Q: The target is a DUF488 domain-containing protein from Micrococcales.

Target sequence: MASMWTETGGLIGVGYEGLAVEELSDRLSRWGVTLLVDVRLNAISRKPGFSKSRLAAHLAEHGIAYLHRPALGNPKDNRAGYAYTGTNDGNAARATFRERLAAKPAADALHELAELAAHQHVAVFCFEQSELHCHRHEVLHEANLLLDVAQTC

Starting minibinder: SDEAWDAVARLAKELYDAIRSGRFTAEELQRIGSEIKAAVAEIGRELAEELNAELLVLPETAEEGRAFLNRLMNSFDPGFAHEIDAAINQ

In silico complex, binder last:
Amino acid sequence: MASMWTETGGLIGVGYEGLAVEELSDRLSRWGVTLLVDVRLNAISRKPGFSKSRLAAHLAEHGIAYLHRPALGNPKDNRAGYAYTGTNDGNAARATFRERLAAKPAADALHELAELAAHQHVAVFCFEQSELHCHRHEVLHEANLLLDVAQTC
Amino acid sequence: SDEAWDAVARLAKELYDAIRSGRFTAEELQRIGSEIKAAVAEIGRELAEELNAELLVLPETAEEGRAFLNRLMNSFDPGFAHEIDAAINQ
Repeated sequence: MASMWTETGGLIGVGYEGLAVEELSDRLSRWGVTLLVDVRLNAISRKPGFSKSRLAAHLAEHGIAYLHRPALGNPKDNRAGYAYTGTNDGNAARATFRERLAAKPAADALHELAELAAHQHVAVFCFEQSELHCHRHEVLHEANLLLDVAQTC
Repeated sequence: SDEAWDAVARLAKELYDAIRSGRFTAEELQRIGSEIKAAVAEIGRELAEELNAELLVLPETAEEGRAFLNRLMNSFDPGFAHEIDAAINQ
């Protein structure tokens, strides 16, 4: 499934591990992102500028809107399996999260995300630098499927 | 503040050490849990509200203390959770 990144919109993933908040906003600006959708279950960080209110204020200074969608977050008890790829535990955690995404309220948030990404450039945001070790991978995959269907109709 | 974040990490270690030692009272575990709640509130009201359900029940036993720590650890991003792990493991 191709990532939908066009003149009118698209989705990209980003994690803040290893970044200062200015480095994040610089990347988002260079990419042309106008909306960051925060898919952390809890939008809280000791790292300066990455808790919800401060992050939203910082992004607004750079012309980037902020939405927090905890419905797209990974449950606390499902985080450990994401440390592994290609293992039974890693596969199980990802399958569990995909099941969550197929049910309300996450399914509604996915449709919202795809609708937003059809008309602007949206970043899906969480902690891990590696997308393969973050639940945003599944969010991006499912939202891109929805976006692709919408674009072909 | 940094002081409140440091207090959360220090208190998490204190709770872990008390449980590991096996030399604690229910009152001591409840005190440490209560101080963690206070430190979370010092970080910010939004954080306290987000973690309210996770920190509502204070630990009285070793099992409850381990569960409390697990809920606490899983409520933060991996960066701070790692700081707590590092403090616990020296």

A: All structures and binding changes here are computed predictions, not measurements.

Q: Does M73Q+P78E weaken or strengthen binding?

A: It strengthens predicted binding. In the binder's third helix, M73 only grazes target R79, whereas Q73 rests against target K76. In the fourth, E78 keeps the proline's contact with target F127, reaches E128 and forms a salt bridge with R79. The pose also shifts, and binder E49 gains hydrogen bonds to target S53, so neither substitution earns sole credit. This variant becomes the reference.

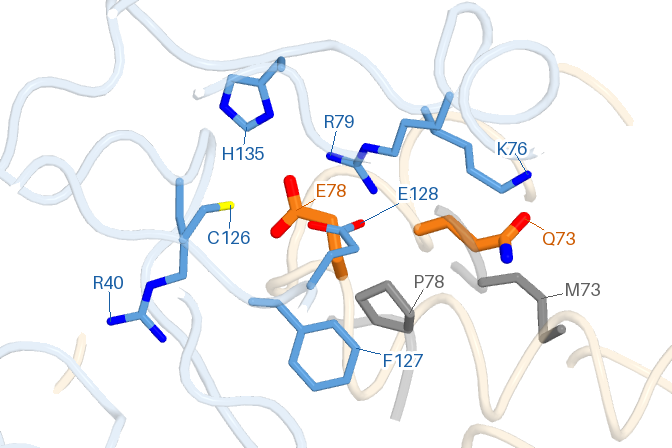
M73Q+P78E near target K76, R79, F127 and E128, with old side chains gray, new ones orange and target residues blue. These views use one predicted model apiece and draw its polar contacts as dashes; some don't hold up in repeat predictions, and the text doesn't count them.

Q: Tell me if L47F+N74M compromises binding.

A: Yes, predicted binding is compromised. F47, in the second helix, packs more closely on target I44 and S51. But M74 loses the asparagine's contact with target L41 and its hydrogen bond to the K76 backbone, and binder E49 lets go of target S53. The lost polar contacts may outweigh the added packing.

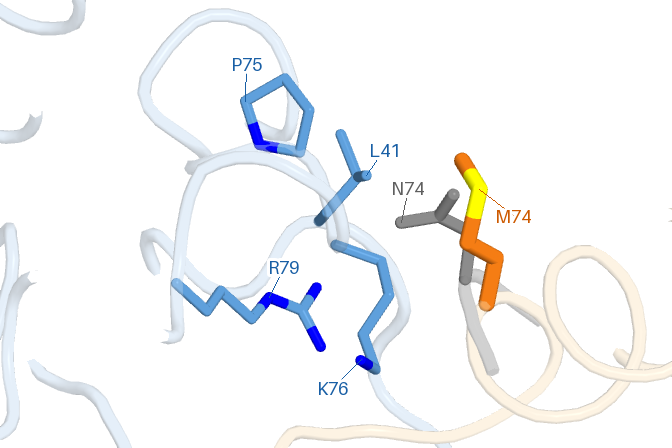
N74M beside target L41, P75, K76 and R79.

Q: Is it true that I43S+G79F+A81I would leave binding unaffected?

A: No, predicted binding drops sharply, with no reliable pose. Binder I43 has no lasting target contact, while G79 and A81 only brush target F127 and R79. Larger side chains might crowd the interface, or serine might loosen the binder's core, but the contacts don't settle it.

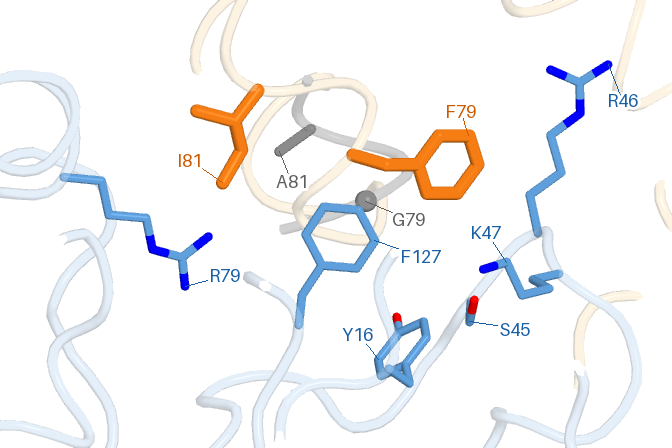
G79F+A81I near target Y16, R46, R79 and F127.

Q: Is D85W a neutral change as far as binding goes?

A: No, it's predicted to be very detrimental. D85, in the fourth helix, forms a salt bridge with target K76, while the uncharged tryptophan finds no stable partner. That lysine seems to favor an acidic neighbor.

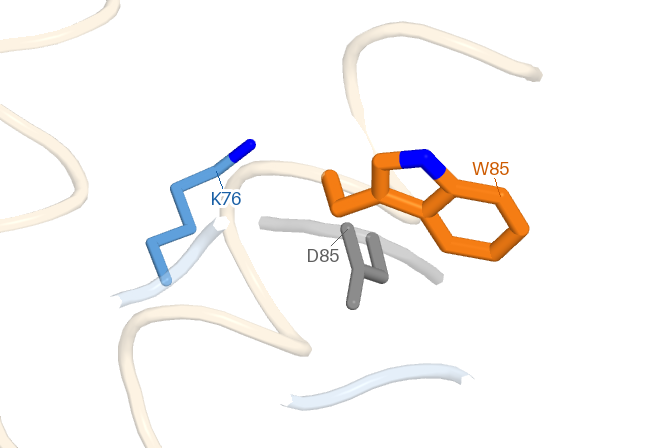
D85W beside target K76.

Q: Is this binder improved by L51V+N74A+D77E?

A: It appears not; modelled binding is far worse, and the pose is uncertain. In the reference, L51 touches target I44, and N74 hydrogen-bonds to target N42 and K76. D77, in the loop before the fourth helix, bonds to target Y16, R40 and the backbone of N42 and I44. Glutamate may be too long for that niche, though any of the substitutions could contribute.

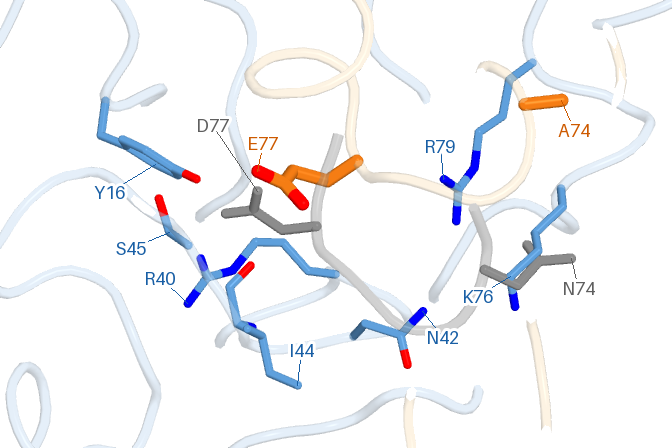
N74A+D77E among target Y16, R40, N42, I44 and K76.

Q: Might the E78D variant be expected to bind more poorly?

A: Yes, poorer binding is expected. Aspartate keeps the salt bridge with target R79 but no longer packs against it, and sits near the like-charged target E128. Binder E49 also loses target S53. Charge alone seems insufficient at this position; glutamate's reach may matter.

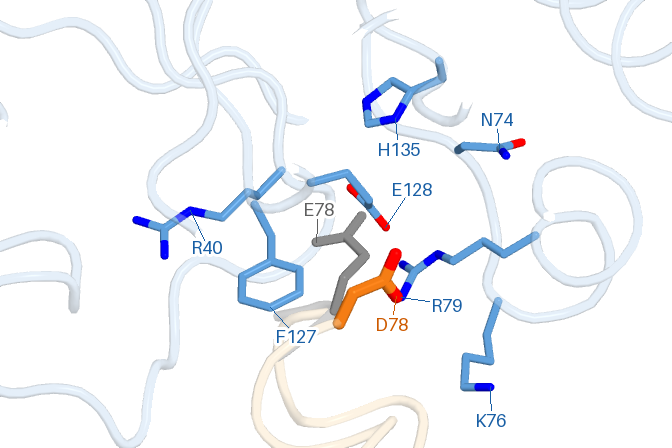
E78D near target R79, F127 and E128.

Q: Does G44Y weaken or strengthen binding?

A: The prediction is stronger binding. Glycine, in the second helix, makes no persistent contact, whereas tyrosine packs on target I44 and hydrogen-bonds to target N42. A ring with a polar tip plausibly suits this mixed surface, even though binder L51 loses contact with that isoleucine. This is the new reference.

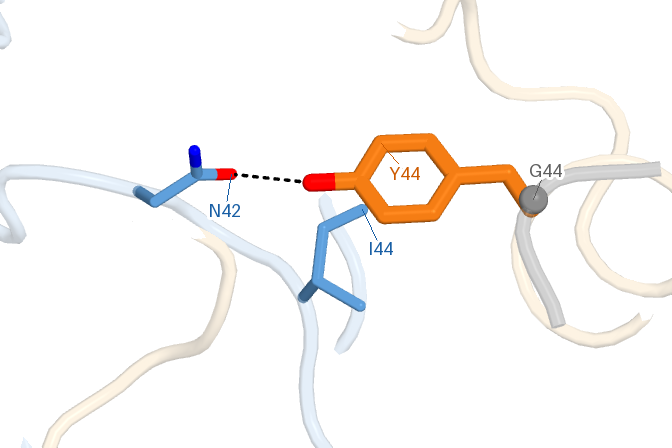
G44Y beside target N42 and I44.

Q: Tell me if I19V+L51F+A67D compromises binding.

A: It doesn't; it strengthens predicted binding. None of these positions holds a steady target contact before or after, and binder D77 even loses its salt bridge with target R40 and backbone bond to N42. The contacts don't explain the gain. All three substitutions carry forward into the reference.

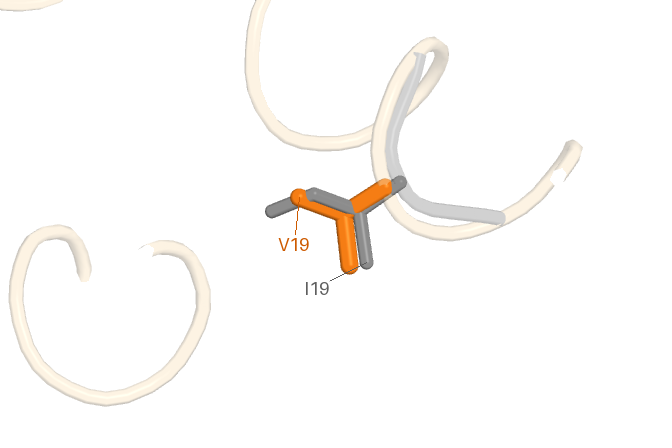
I19V, with no target residue near enough to draw.

Q: Is it true that F76W+E78D would leave binding unaffected?

A: No, computed binding falls steeply. In the reference, loop residue F76 lies against target I44, and E78 against target R79, F127 and E128, despite sharing the last one's charge. The pose shifts, and neither replacement stays in contact. E78D is already unfavorable alone in an earlier reference, so tryptophan's share is unclear.

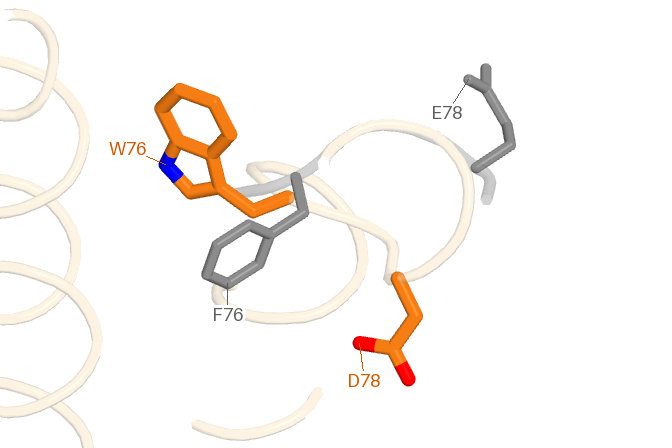
F76W+E78D, with the old binder laid onto the new pose and no target residue near enough to draw.

Q: Is D2Q+E46R+D77S neutral for binding?

A: No, it's highly detrimental in the prediction, which yields no dependable pose. Binder D2 normally pairs with target R46, E46 makes a backbone hydrogen bond with target R54, and D77 hydrogen-bonds to target Y16 and S45. Removing acids and adding an arginine probably suits this basic surface poorly.

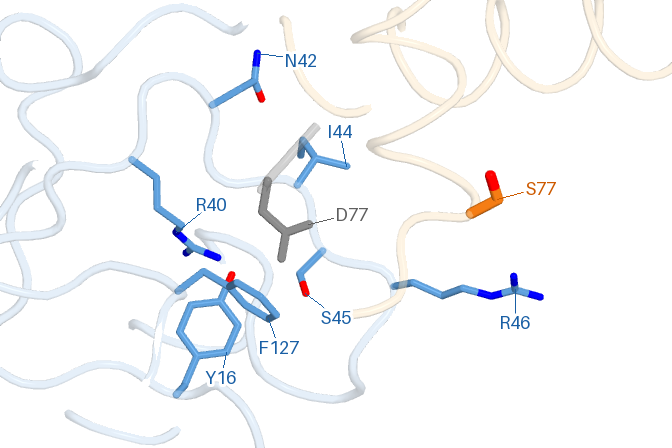
D77S near target Y16, R40 and S45, with the variant laid onto the reference pose.

Q: Is this binder improved by Q73R?

A: It appears not; predicted binding worsens greatly. Arginine still touches target K76, as glutamine does, but puts positive charge beside it, making repulsion a likely cause. Binder N74 also loses its contact with target L41 and its bond to the K76 backbone, though binder E78 regains its salt bridge with target R79.

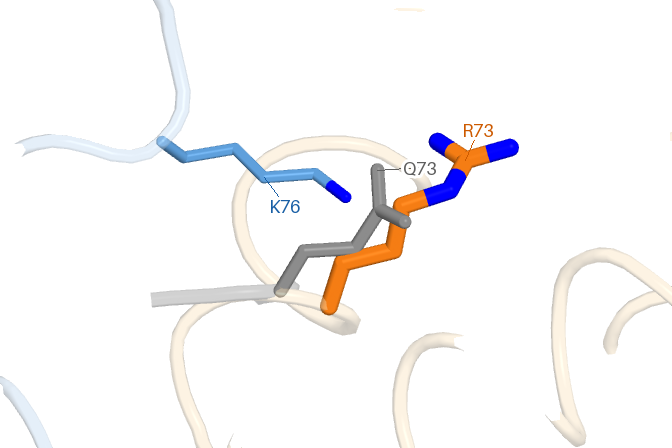
Q73R beside target K76.

Q: Might E49T+F80L be expected to bind more poorly?

A: Yes, much poorer binding is expected. Loop residue T49 still touches target I44 but lacks glutamate's hydrogen bonds to target S53. F80, in the fourth helix, packs on target R46, a contact leucine doesn't keep. Aromatic rings often sit well against arginine, but either loss could matter.

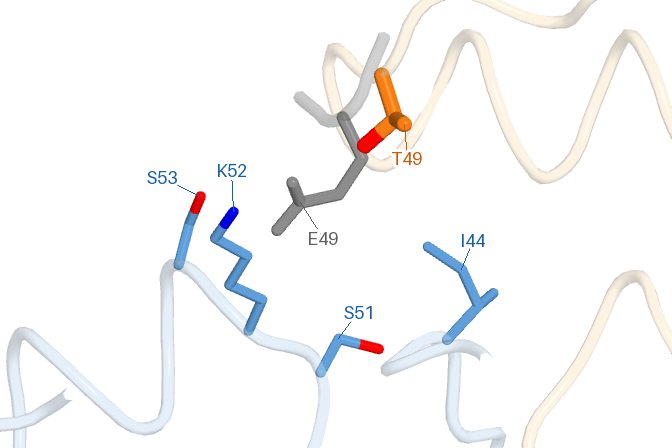
E49T near target I44, K52 and S53.

Q: Does S75F+E78L+F80G weaken or strengthen binding?

A: It weakens predicted binding severely, leaving the pose unresolved. Binder S75 only skims target N42 and I44, where phenylalanine may not fit. Leucine removes the acid near target R79, and glycine removes the ring against target R46.

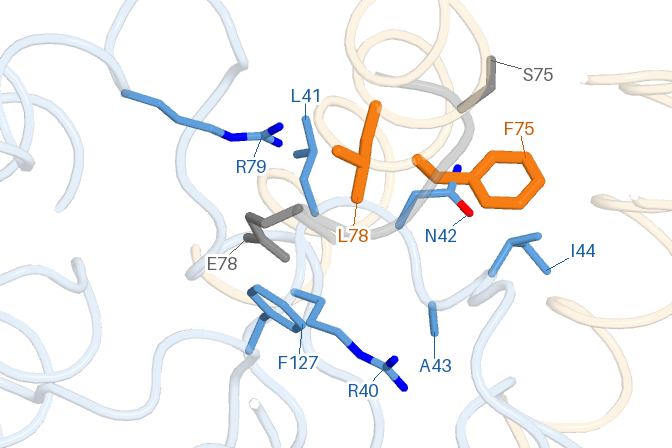
S75F+E78L near target N42, I44, R79 and F127, with the variant laid onto the reference pose.

Q: Tell me if F76Y+E83R compromises binding.

A: Yes, badly, according to the prediction, and no convincing pose emerges. Tyrosine adds a hydroxyl to the ring that packs on target I44. E83R, in the fourth helix, replaces a salt-bridge partner of target R46 with a like charge. Repulsion is plausible but isn't isolated.

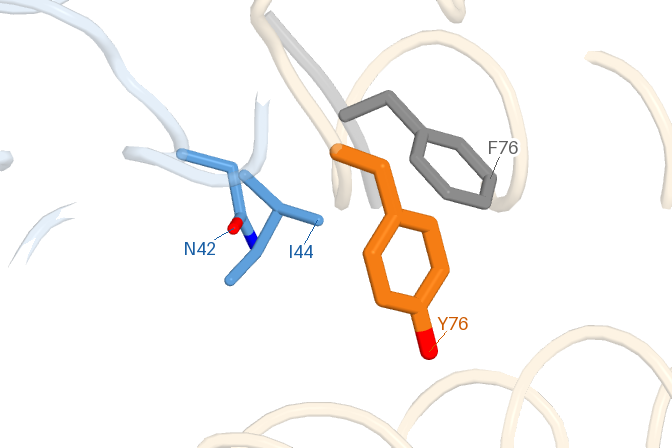
F76Y near target N42 and I44, with the variant laid onto the reference pose.

Q: Is it true that F76T+F80V would leave binding unaffected?

A: No, modelled binding drops heavily, without a settled pose. The phenylalanines pack on target I44 and R46, respectively, and short, branched side chains probably can't cover the same surfaces.

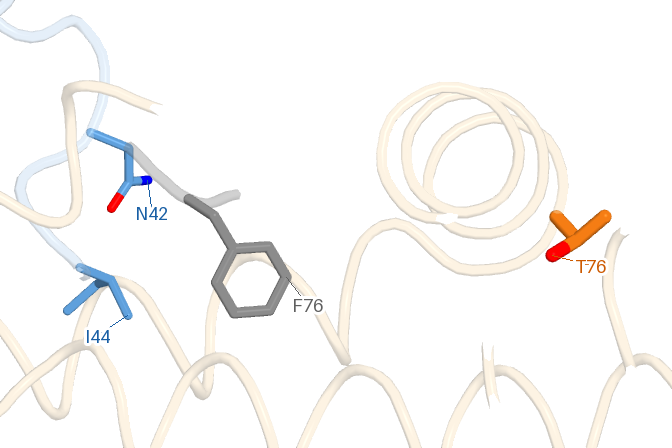
F76T near target N42 and I44, with the variant laid onto the reference pose.

Q: Is S75L+D77L a neutral change?

A: No, the computed effect is strongly detrimental, and the placement is uncertain. L75 adds bulk near target N42 and I44, while L77 cannot make aspartate's side-chain hydrogen bonds to target Y16 and S45.

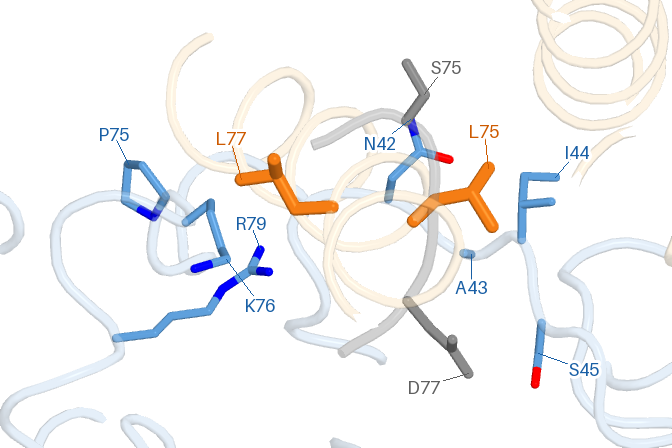
S75L+D77L near target N42, I44 and S45, with the variant laid onto the reference pose.

Q: Is this binder improved by D77L+E78G?

A: It appears not; predicted binding is much worse, with no trustworthy pose. Leucine again occupies the polar niche by target Y16 and S45, and glycine removes the side chain lying against target R79, F127 and E128. Either could be responsible.

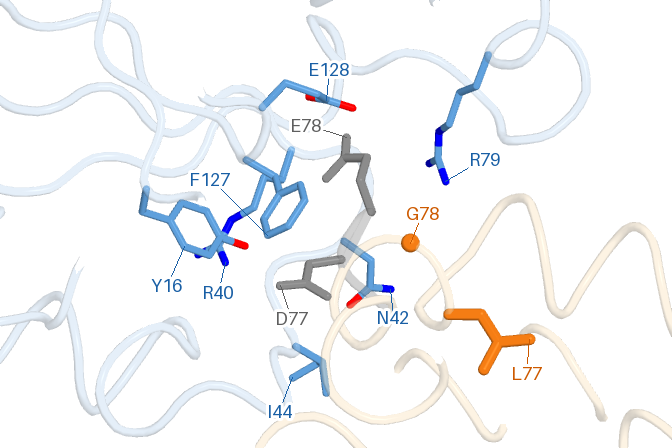
D77L+E78G near target Y16, R40, R79 and F127, with the variant laid onto the reference pose.

Q: Might Y44K+E49Y be expected to bind more poorly?

A: Yes, far poorer binding is expected. Binder K44 still touches target I44 but loses the hydrogen bond to target N42. Binder Y49 packs on target I44 and K52 but gives up the bonds to S53. Packing apparently can't replace these polar contacts, and the more positive charge may also hurt.

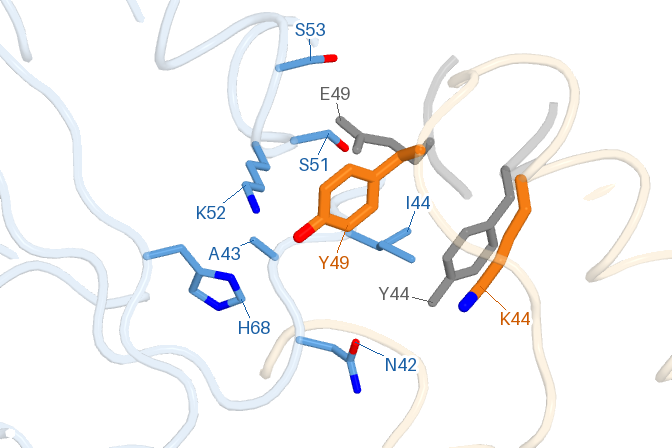
Y44K+E49Y near target N42, I44, K52 and S53.

Q: Which design comes out best overall?

A: The one carrying I19V+G44Y+L51F+A67D+M73Q+P78E. It is predicted to bind far better than the start, with a confidently modelled interface.

Final sequence: SDEAWDAVARLAKELYDAVRSGRFTAEELQRIGSEIKAAVAEIYRELAEEFNAELLVLPETAEEGRDFLNRLQNSFDEGFAHEIDAAINQ

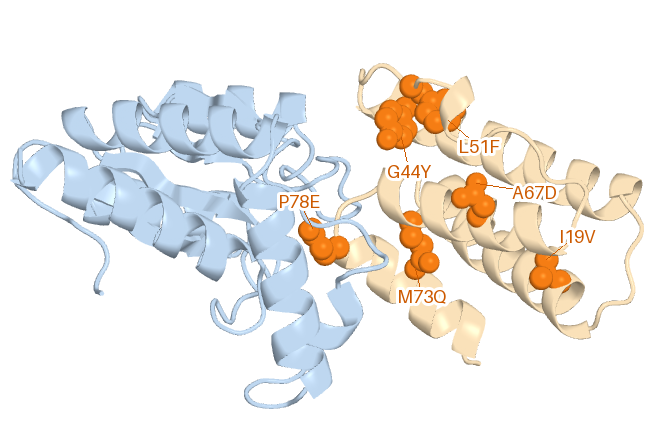
The final complex, with the target pale blue, the binder pale orange and side chains that differ from the start as orange spheres.

Q: What does this target want from a binder?

A: The predictions favor acids facing its basic residues: binder D2, D6 and E83 at target R46, D85 at target K76, and E78, rather than aspartate, near target R79 and F127. They favor aromatic packing, with binder Y44 and F76 on target I44, and W5 and F80 on target R46. Hydrogen bonds complete the interface: binder D77 with target Y16 and S45, E49 with target S53, and Y44 and N74 with target N42.

They disfavor positive charge at binder position 73 and replacing the acid at 85 with tryptophan. Changing binder D77, F76 or F80, or adding bulk at 75, also looks risky, although that evidence comes only from combined substitutions.